Mutations in a minibinder against a Brevibacterium MmcQ/YjbR family protein

The starting design is a 90-residue minibinder that meets its target, an MmcQ/YjbR family DNA-binding protein from Brevibacterium, mainly through β-strands. All structures and outcomes described here are computed predictions, not experimental measurements.

Target sequence: MDRDAVLAFVADEFSIEPDFSWMHHPDYAVLRHADTGKWFALVMDVPAEKLGLAGDAVHEVMNIKVDPDELDALLDGGGVLPAYHMHKGSWASVLLGDAEDALDAAEVQRLIRASFALTPGW

Starting design: GVEIEIDLGGFSYEEAVLALRQAKEVAEAIVAEIRNSNLPNPRISSVTIQLIRINRRRFAQIEVIYYYQDPDTGEIKKDFAIEEVRIRDN

Computed backbone of the complex, before any changes:
């Protein structure tokens, strides 16, 4: 799944549209719970260097909250990196699009649903 | 020194004071995490706090810009950390 597919999935699944509210990062797409306004995903473009990856490509990346018990396995499995830019805890960065180790669509969708459930909805 | 940028987002004085107290706690936590990280020689460059309303809810968006020295090349690198907090209503 690429960035556009993620945004489309969230719109279809949760009826949620992104906002672009970050003053210094107008391209960051924020996905928030409708009731609390708290974010459950952030979609960005990030240079490979900033992710600790080889090359000079710019990657589409989605930050999501993960179950702390699952985090180590996700980081070991490929396609998931330690969270970029966000306050640490149980957040991780998911490589999107045509990245070599990118997760398949079903796993990306599972992680989005899991993040939605792990963040305060109510 | 550390540059501080604050955008009050059209908040009233009372709203801004309460929001900035909450945002300051989060900003201090981010700064502490960067300083306690494994990054070599980290230095805080700026803290930006933007107060904003989204869907009738109040938020503070915090950005901390910092530098560190690449341990392999000695090159000064720039990066940032972000967080958003929903401001509690009175």
């Amino acid at each position: 799944m690429d960035r556009d597919a993620v945004l489309a999935f969230v719109a279809d699944e949760f009826s949620i549209e992104p906002d672009f509210s970050w003053m210094h990062h107008p391209d960051y797409a924020v996905l928030r719970h409708a009731d609390t306004g708290k974010w459950f995903a952030l979609v960005m473009d990030v240079p490979a260097e900033k992710l600790g990856l080889a090359g000079d490509a710019v990657h589409e990346v989605m930050n999501i909250k993960v179950d702390p018990d699952e985090l180590d396995a996700l980081l070991d499995g490929g396609g998931v990196l330690p969270a970029y830019h966000m306050h640490k805890g149980s957040w991780a960065s998911v490589l999107l699009g045509d990245a070599e180790d990118a997760l398949d669509a079903a796993e990306v969708q599972r992680l989005i649903r899991a993040s939605f459930a792990l963040t305060p909805g109510w | 020194g550390v540059e501080i940028e604050i955008d009050l987002g059209g908040f009233s004085y009372e709203e801004a004071v309460l929001a900035l107290r909450q945002a300051k706690e989060v900003a201090e936590a981010i700064v502490a995490e960067i300083r306690n990280s494994n990054l070599p020689n980290p230095r805080i460059s700026s803290v930006t706090i933007q107060l904003i309303r989204i869907n009738r809810r109040r938020f503070a968006q915090i950005e901390v810009i910092y530098y560190y020295q690449d341990p392999d090349t000695g090159e000064i690198k720039k990066d940032f950390a972000i967080e958003e907090v929903r401001i509690r209503d009175n």

The binder's strand 4 runs along a target loop, where binder Ile82 hydrogen-bonds backbone to backbone with target His85. On the same strand, Lys77 and Glu84 form salt bridges with target Glu49 and Arg32, respectively. Strands 2 and 3 cover the target loop from Ser21 to His25 and reach the loop from Ala34 to Gly37, while Glu33 in helix 1 hydrogen-bonds to target His87. Each variant is made from, and compared with, the best design so far, called the reference. All mutations are in the binder.

1. A29E/K78T is predicted, relative to the starting design, to be beneficial for binding. Ala29 in helix 1 has no lasting contact with the target, whereas the longer, acidic Glu29 forms a salt bridge with target Lys88. In strand 4, Thr78 keeps the hydrogen bond that Lys78 makes to target Lys50, since it runs through the binder's backbone. The new charge pair is a plausible source of the gain, although threonine also suits a β-strand, and the mutations are not tested apart. Both are carried forward.

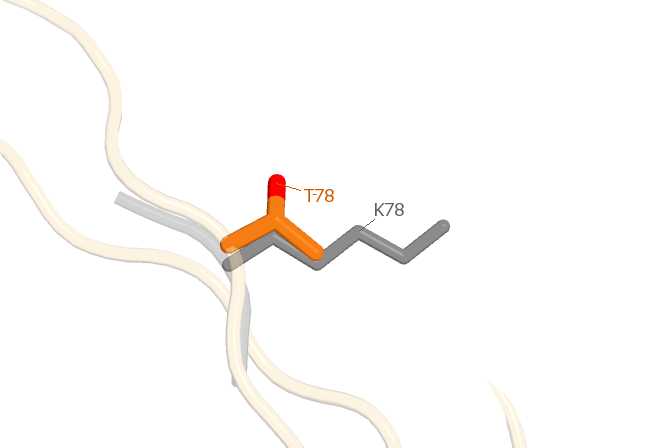
Close-up of K78T, with the old side chain gray and the new one orange; target residues, blue in these close-ups, are too distant to be drawn here. The close-ups each come from a single predicted structure, whose polar contacts are dashed; a bond that most other predictions lack is treated as absent in the text.

2. The F59I/A81I variant shows improved predicted binding. In strand 3, Phe59 rests against target Gly37, and the smaller, branched Ile59 lies against target Trp122 instead. In strand 4, Ala81 only grazes target His85, whereas Ile81 is large enough to pack against target His87. Elsewhere, binder Asp7, Asp79 and Ile82 gain contacts with target Met23, His85 and Trp39, respectively, and Asp79 leaves target Lys50. Both isoleucines place nonpolar surface against a ring, which may explain the gain. This variant becomes the reference.

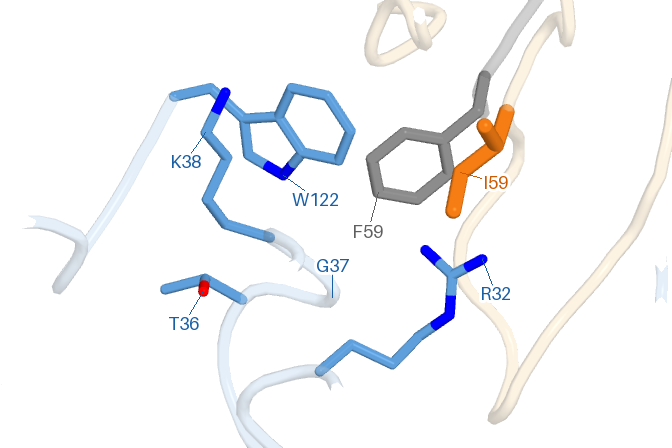
Close-up of F59I with target Arg32, Thr36, Gly37, Lys38 and Trp122.

3. After E63K/I81A, the binder is predicted to bind more loosely. Glu63 in strand 3 hydrogen-bonds to target His24 and His25, but Lys63, longer and opposite in charge, holds only His25. Returning position 81 to alanine gives up the packing against target His87. Binder Glu5, Asp7 and Ile30 also lose their contacts with target His24, Met23 and His87, respectively. Either mutation could account for the decline, and neither is kept.

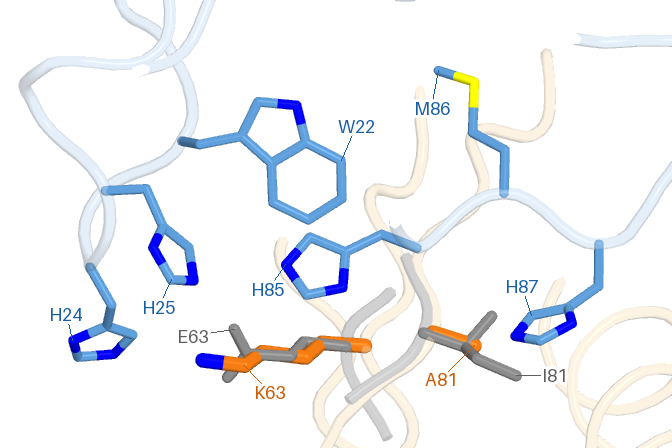
Close-up of E63K/I81A with target Trp22, His24, His25, His85, Met86 and His87.

4. The model indicates that E29S/P71E leaves the strength of the interface about the same. In the reference as modelled here, Glu29 only brushes target His87, so its salt bridge appears to be intermittent. The small hydroxyl side chain of Ser29 hydrogen-bonds to target His87 and Lys88, suggesting that this position need not be charged. Loop position 71 makes no regular target contact as either proline or glutamate. The reference stands.

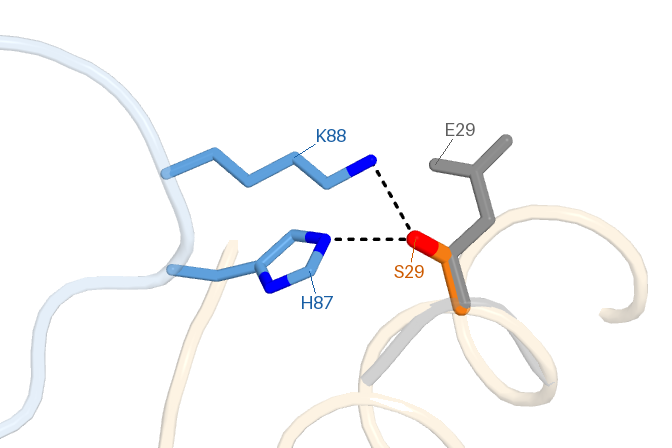
Close-up of E29S with target His87 and Lys88.

5. For I30Q/E63Q, predicted affinity is sharply down. The variant cannot be placed on the target with confidence, so its new contacts are unknown. In the reference, Ile30 in helix 1 packs against target His87, and Glu63 bonds to target His24 and His25. Glutamine makes the first site polar and removes the charge from the second, and either change could disturb the fit to these histidines. The variant is discarded.

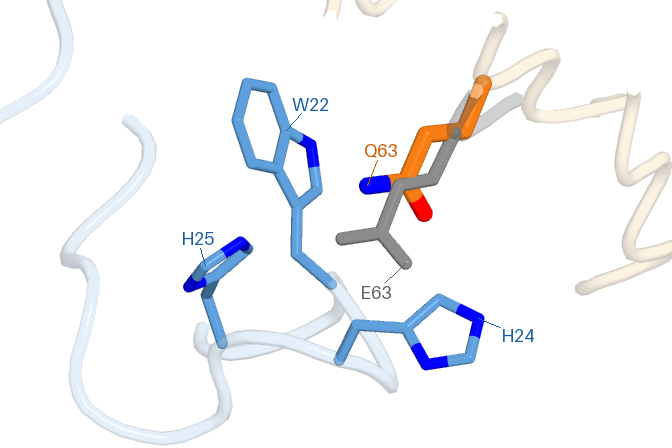
Close-up of E63Q with target Trp22, His24 and His25.

6. E5T/I62K can be regarded as a large downgrade to predicted binding, and it yields no reliable pose. Glu5 in strand 1 hydrogen-bonds to target His24, which threonine may be too short to reach. Ile62 in strand 3 has only marginal contact with target Trp22. Because side chains alternate along a strand, and binder Gln61 and Glu63 face the target, Ile62 probably points into the binder's core, where a charge would be costly. Neither mutation is kept.

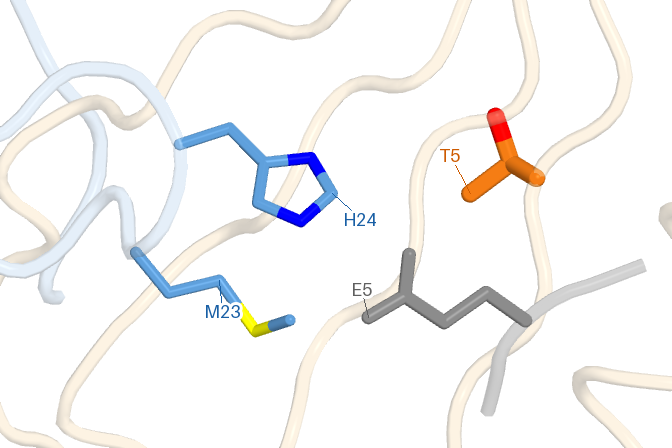
Close-up of E5T with target Met23 and His24, the variant overlaid on the reference pose.

7. K77R/E84K is predicted, relative to the reference, to be highly detrimental to binding. No dependable bound structure emerges. Arginine at position 77 preserves the positive charge that pairs with target Glu49. The other mutation is more drastic: Glu84 forms a salt bridge with target Arg32 and lies against target Trp39 and Trp122, so lysine would set like charges side by side. That reversal is the more probable cause, though it is not isolated. The reference is retained.

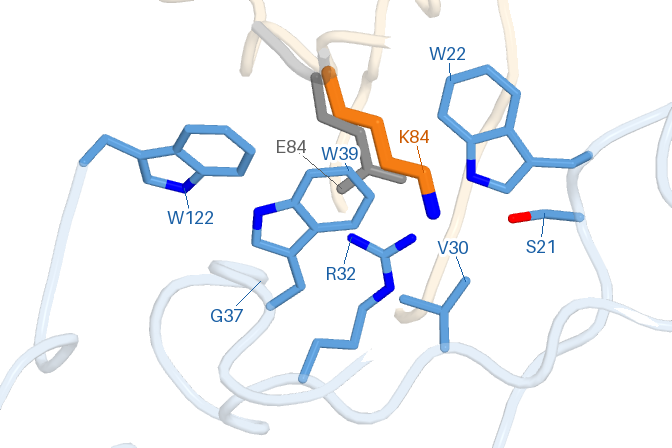
Close-up of E84K with target Ser21, Trp22, Val30, Arg32, Gly37, Trp39 and Trp122, the variant overlaid on the reference pose.

8. The E33Q/E63Y variant shows reduced predicted binding. Gln33 keeps the hydrogen bond of Glu33 to target His87, packs against that residue and also bonds to its backbone, while binder Glu29 gains a bond to it too. Tyr63 lays its ring against target His24 and His25 but hydrogen-bonds only to His25, and binder Glu5 lets go of His24 as well. The added packing does not appear to make up for the lost polar contacts at His24. Both mutations are dropped.

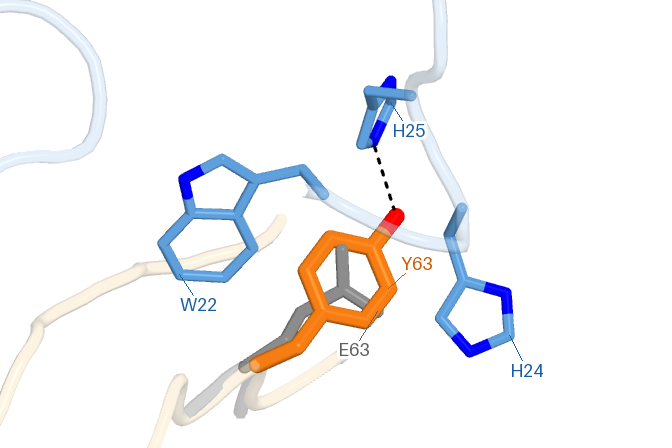
Close-up of E63Y with target Trp22, His24 and His25.

9. After F80H/E84K, the binder is expected to bind far more loosely, and its position on the target is uncertain. Phe80 in strand 4 packs against target His25 and His85, and histidine offers a smaller, more polar ring. Lys84 again replaces the acidic partner of target Arg32. A second large loss with E84K strengthens the case against that charge reversal and leaves the effect of F80H unresolved. The reference is unchanged.

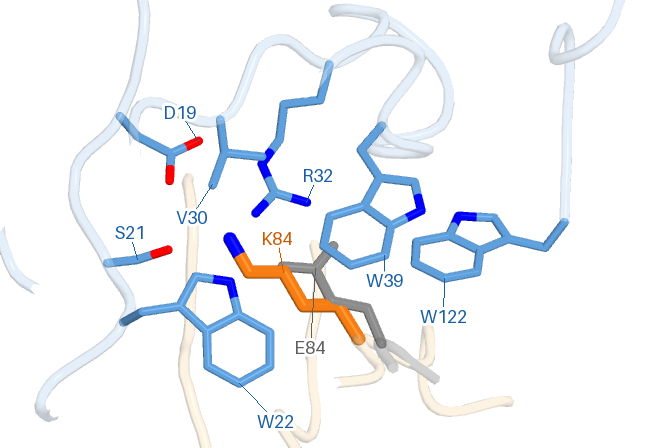
Close-up of E84K with target Asp19, Ser21, Trp22, Val30, Arg32, Trp39 and Trp122, the variant overlaid on the reference pose.

10. The model indicates that E63Q/D79A greatly weakens the interface. Gln63 bonds to target His25 but not His24, and binder Glu5 again loses His24. In strand 4, Asp79 hydrogen-bonds to target His85, which Ala79 scarcely reaches. Lysine, tyrosine and glutamine at position 63 have now all given up the bond to His24, suggesting that a carboxylate bridges this histidine pair best, although each came with a second mutation. The variant is not kept.

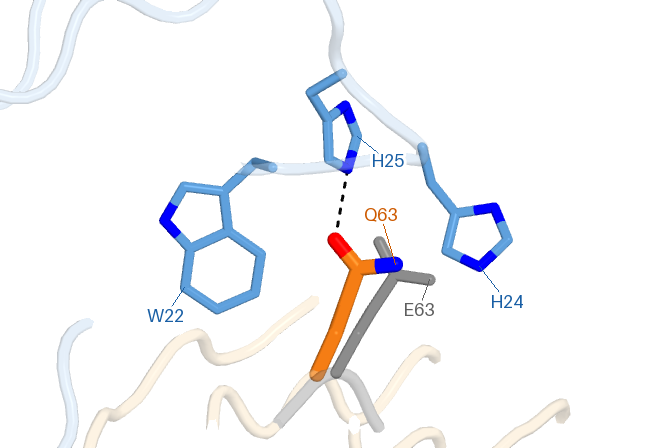
Close-up of E63Q with target Trp22, His24 and His25.

11. For Q50N/I62K, predicted affinity falls steeply, and no trustworthy pose is found. Gln50 in strand 2 hydrogen-bonds to the backbone of target Ser21 and Met23 and packs against Met23. Asparagine has the same amide on a shorter arm and may not span the gap. However, I62K also appears in variant 6, and a lysine buried in the binder could explain both results. Neither mutation is carried forward.

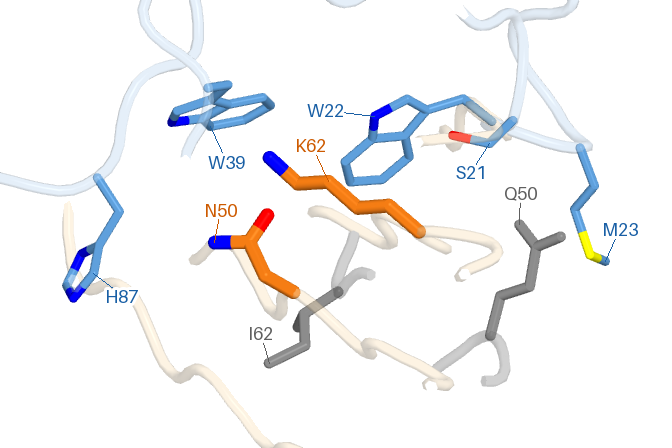
Close-up of Q50N/I62K with target Ser21, Trp22, Met23, Trp39 and His87, the variant overlaid on the reference pose.

12. R57Y/F80I is best viewed as neutral for predicted binding. Like Arg57 in strand 3, Tyr57 bonds to the backbone of target Asp35 and packs against target Thr36, and it also leans on Asp35. Ile80 retains the packing of Phe80 against target His85 and bonds to it through the backbone, but gives up target His25. Binder Arg56 gains a bond to the target Asp35 backbone, while binder Asp79 loses its bond to His85. Gains and losses seem to balance, and the reference stands.

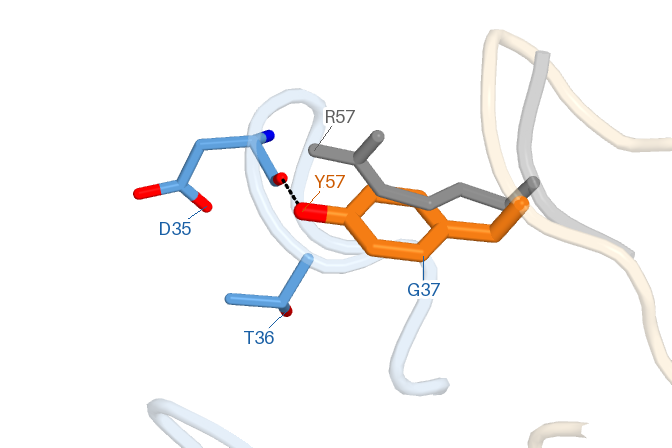
Close-up of R57Y with target Asp35, Thr36 and Gly37.

13. I54N/F80L is predicted, relative to the reference, to be strongly detrimental to binding. The bound arrangement is too uncertain to assign contacts. Ile54 in strand 2 packs against target Asp19 and Arg32, and asparagine would replace this nonpolar surface with a small amide. Leu80 removes the ring that meets target His25 and His85. The tolerance of Ile80 in variant 12 points toward I54N, but leucine is shaped differently and may contribute. Both are discarded.

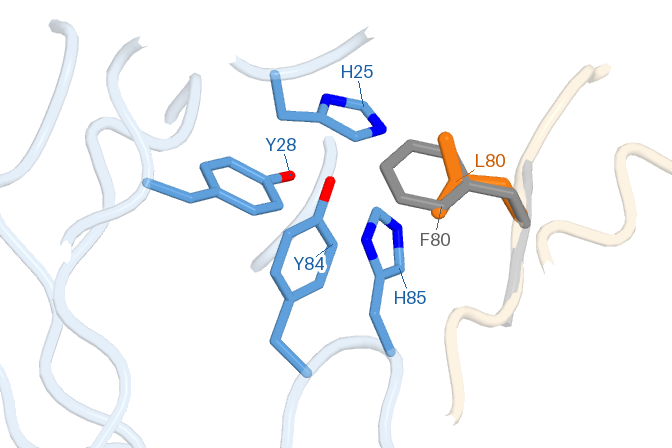
Close-up of F80L with target His25, Tyr28, Tyr84 and His85, the variant overlaid on the reference pose.

14. The I59W/I62F variant shows greatly reduced predicted binding. Trp59 leaves target Trp122 and rests against target Gly37, as the original phenylalanine does, and binder Glu84 and Arg86 lose their packing against Trp122 too. A large ring at position 59 may therefore keep that tryptophan from settling against the binder. Phe62, like Ile62, hardly meets target Trp22, but its bulk could strain the binder's core. The reference is retained.

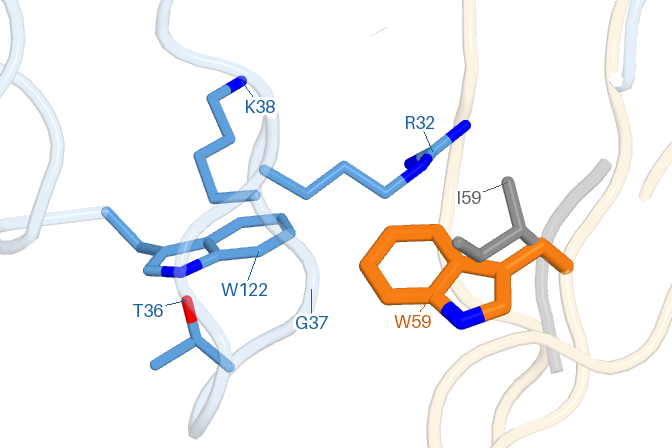
Close-up of I59W with target Arg32, Thr36, Gly37, Lys38 and Trp122.

15. After R57V/V85I, the binder is predicted to bind more tightly. Val57 keeps the packing against target Thr36 but cannot make the hydrogen bond of Arg57 to the target Asp35 backbone. In strand 4, Ile85 is as peripheral to target Trp122 as Val85. The contacts do not explain the gain; valine's preference for β-strands or better packing within the binder may contribute. This variant becomes the reference.

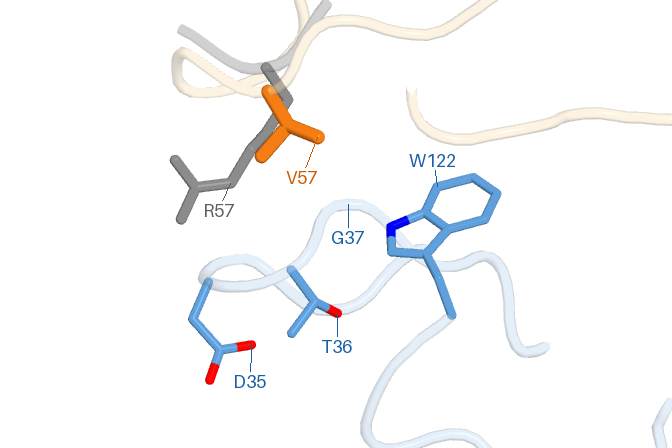
Close-up of R57V with target Asp35, Thr36, Gly37 and Trp122.

16. The model indicates that T48S/I82L leaves the interface about as strong as before. Thr48 in strand 2 packs against target His24, whereas Ser48, lacking the methyl group, only skims target Met23 and His24; binder Glu5 gains packing against Met23. Leu82 preserves the backbone pairing with target His85 and the contact with target Trp22, while trading packing against target Trp39 and His85 for Tyr28. This aromatic patch seems to accept either aliphatic shape. The reference stands.

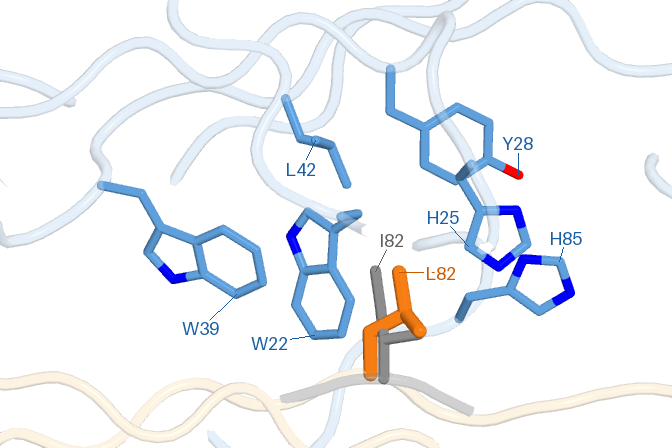
Close-up of I82L with target Trp22, His25, Tyr28, Trp39, Leu42 and His85.

17. For E5A/I54M, predicted affinity is down. Ala5 cannot make the hydrogen bond of Glu5 to target His24 and has no stable target contact. The flexible Met54 still packs against target Arg32 and also touches target Asp19. Packing against target His85 passes from binder Ile82 to Asp79. The lost bond to His24 is a plausible cause, though an effect of the methionine cannot be excluded. Neither mutation is kept.

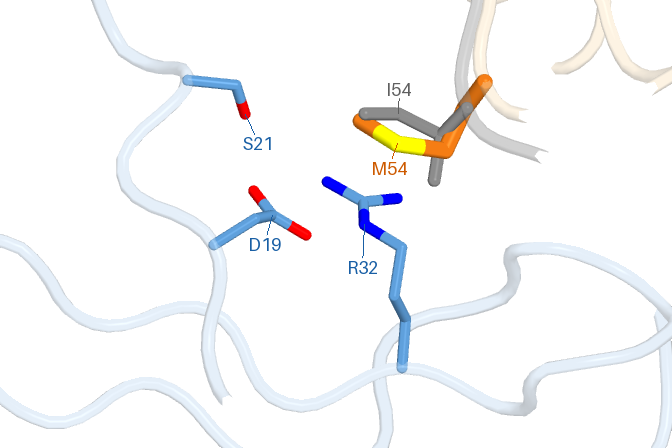
Close-up of I54M with target Asp19, Ser21 and Arg32.

The best design overall is variant 15, which carries A29E/R57V/F59I/K78T/A81I/V85I. It is predicted to bind far better than the starting design, and its interface is modelled with confidence.

Final design: GVEIEIDLGGFSYEEAVLALRQAKEVAEEIVAEIRNSNLPNPRISSVTIQLIRINRVRIAQIEVIYYYQDPDTGEIKTDFIIEEIRIRDN

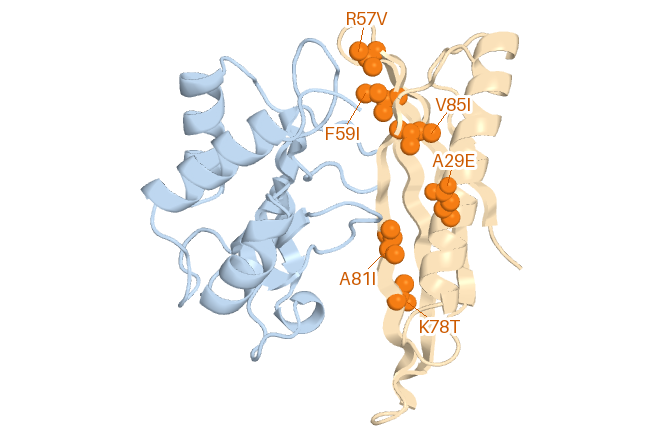
The whole final complex, with the target pale blue, the binder pale orange and the side chains that differ from the start shown as orange spheres.

Against this target, the predictions favor a strand that pairs with the backbone of target His85 and presents nonpolar side chains to the nearby rings. On the binder, that means phenylalanine or isoleucine at position 80, isoleucine or leucine at 82, isoleucines at 30 and 81 against target His87, and a compact isoleucine at 59 against target Trp122. Nonpolar residues also suit position 54, beside target Arg32, and position 57, beside target Thr36.

Around this packing, the predictions favor acidic binder residues: Glu84 for target Arg32, Glu63 for target His24 and His25, Glu5 for His24 and Asp79 for target His85. The best design also retains Gln50 against the target backbone and Lys77 opposite target Glu49, and position 29 accepts glutamate or serine near target Lys88. With the caveat that every mutation was tested in a pair, the changes to avoid are a positive charge at binder position 84, replacement of Glu63 or Glu5, a large ring at 59, polar residues at 30 or 54, and charge or extra bulk at 62.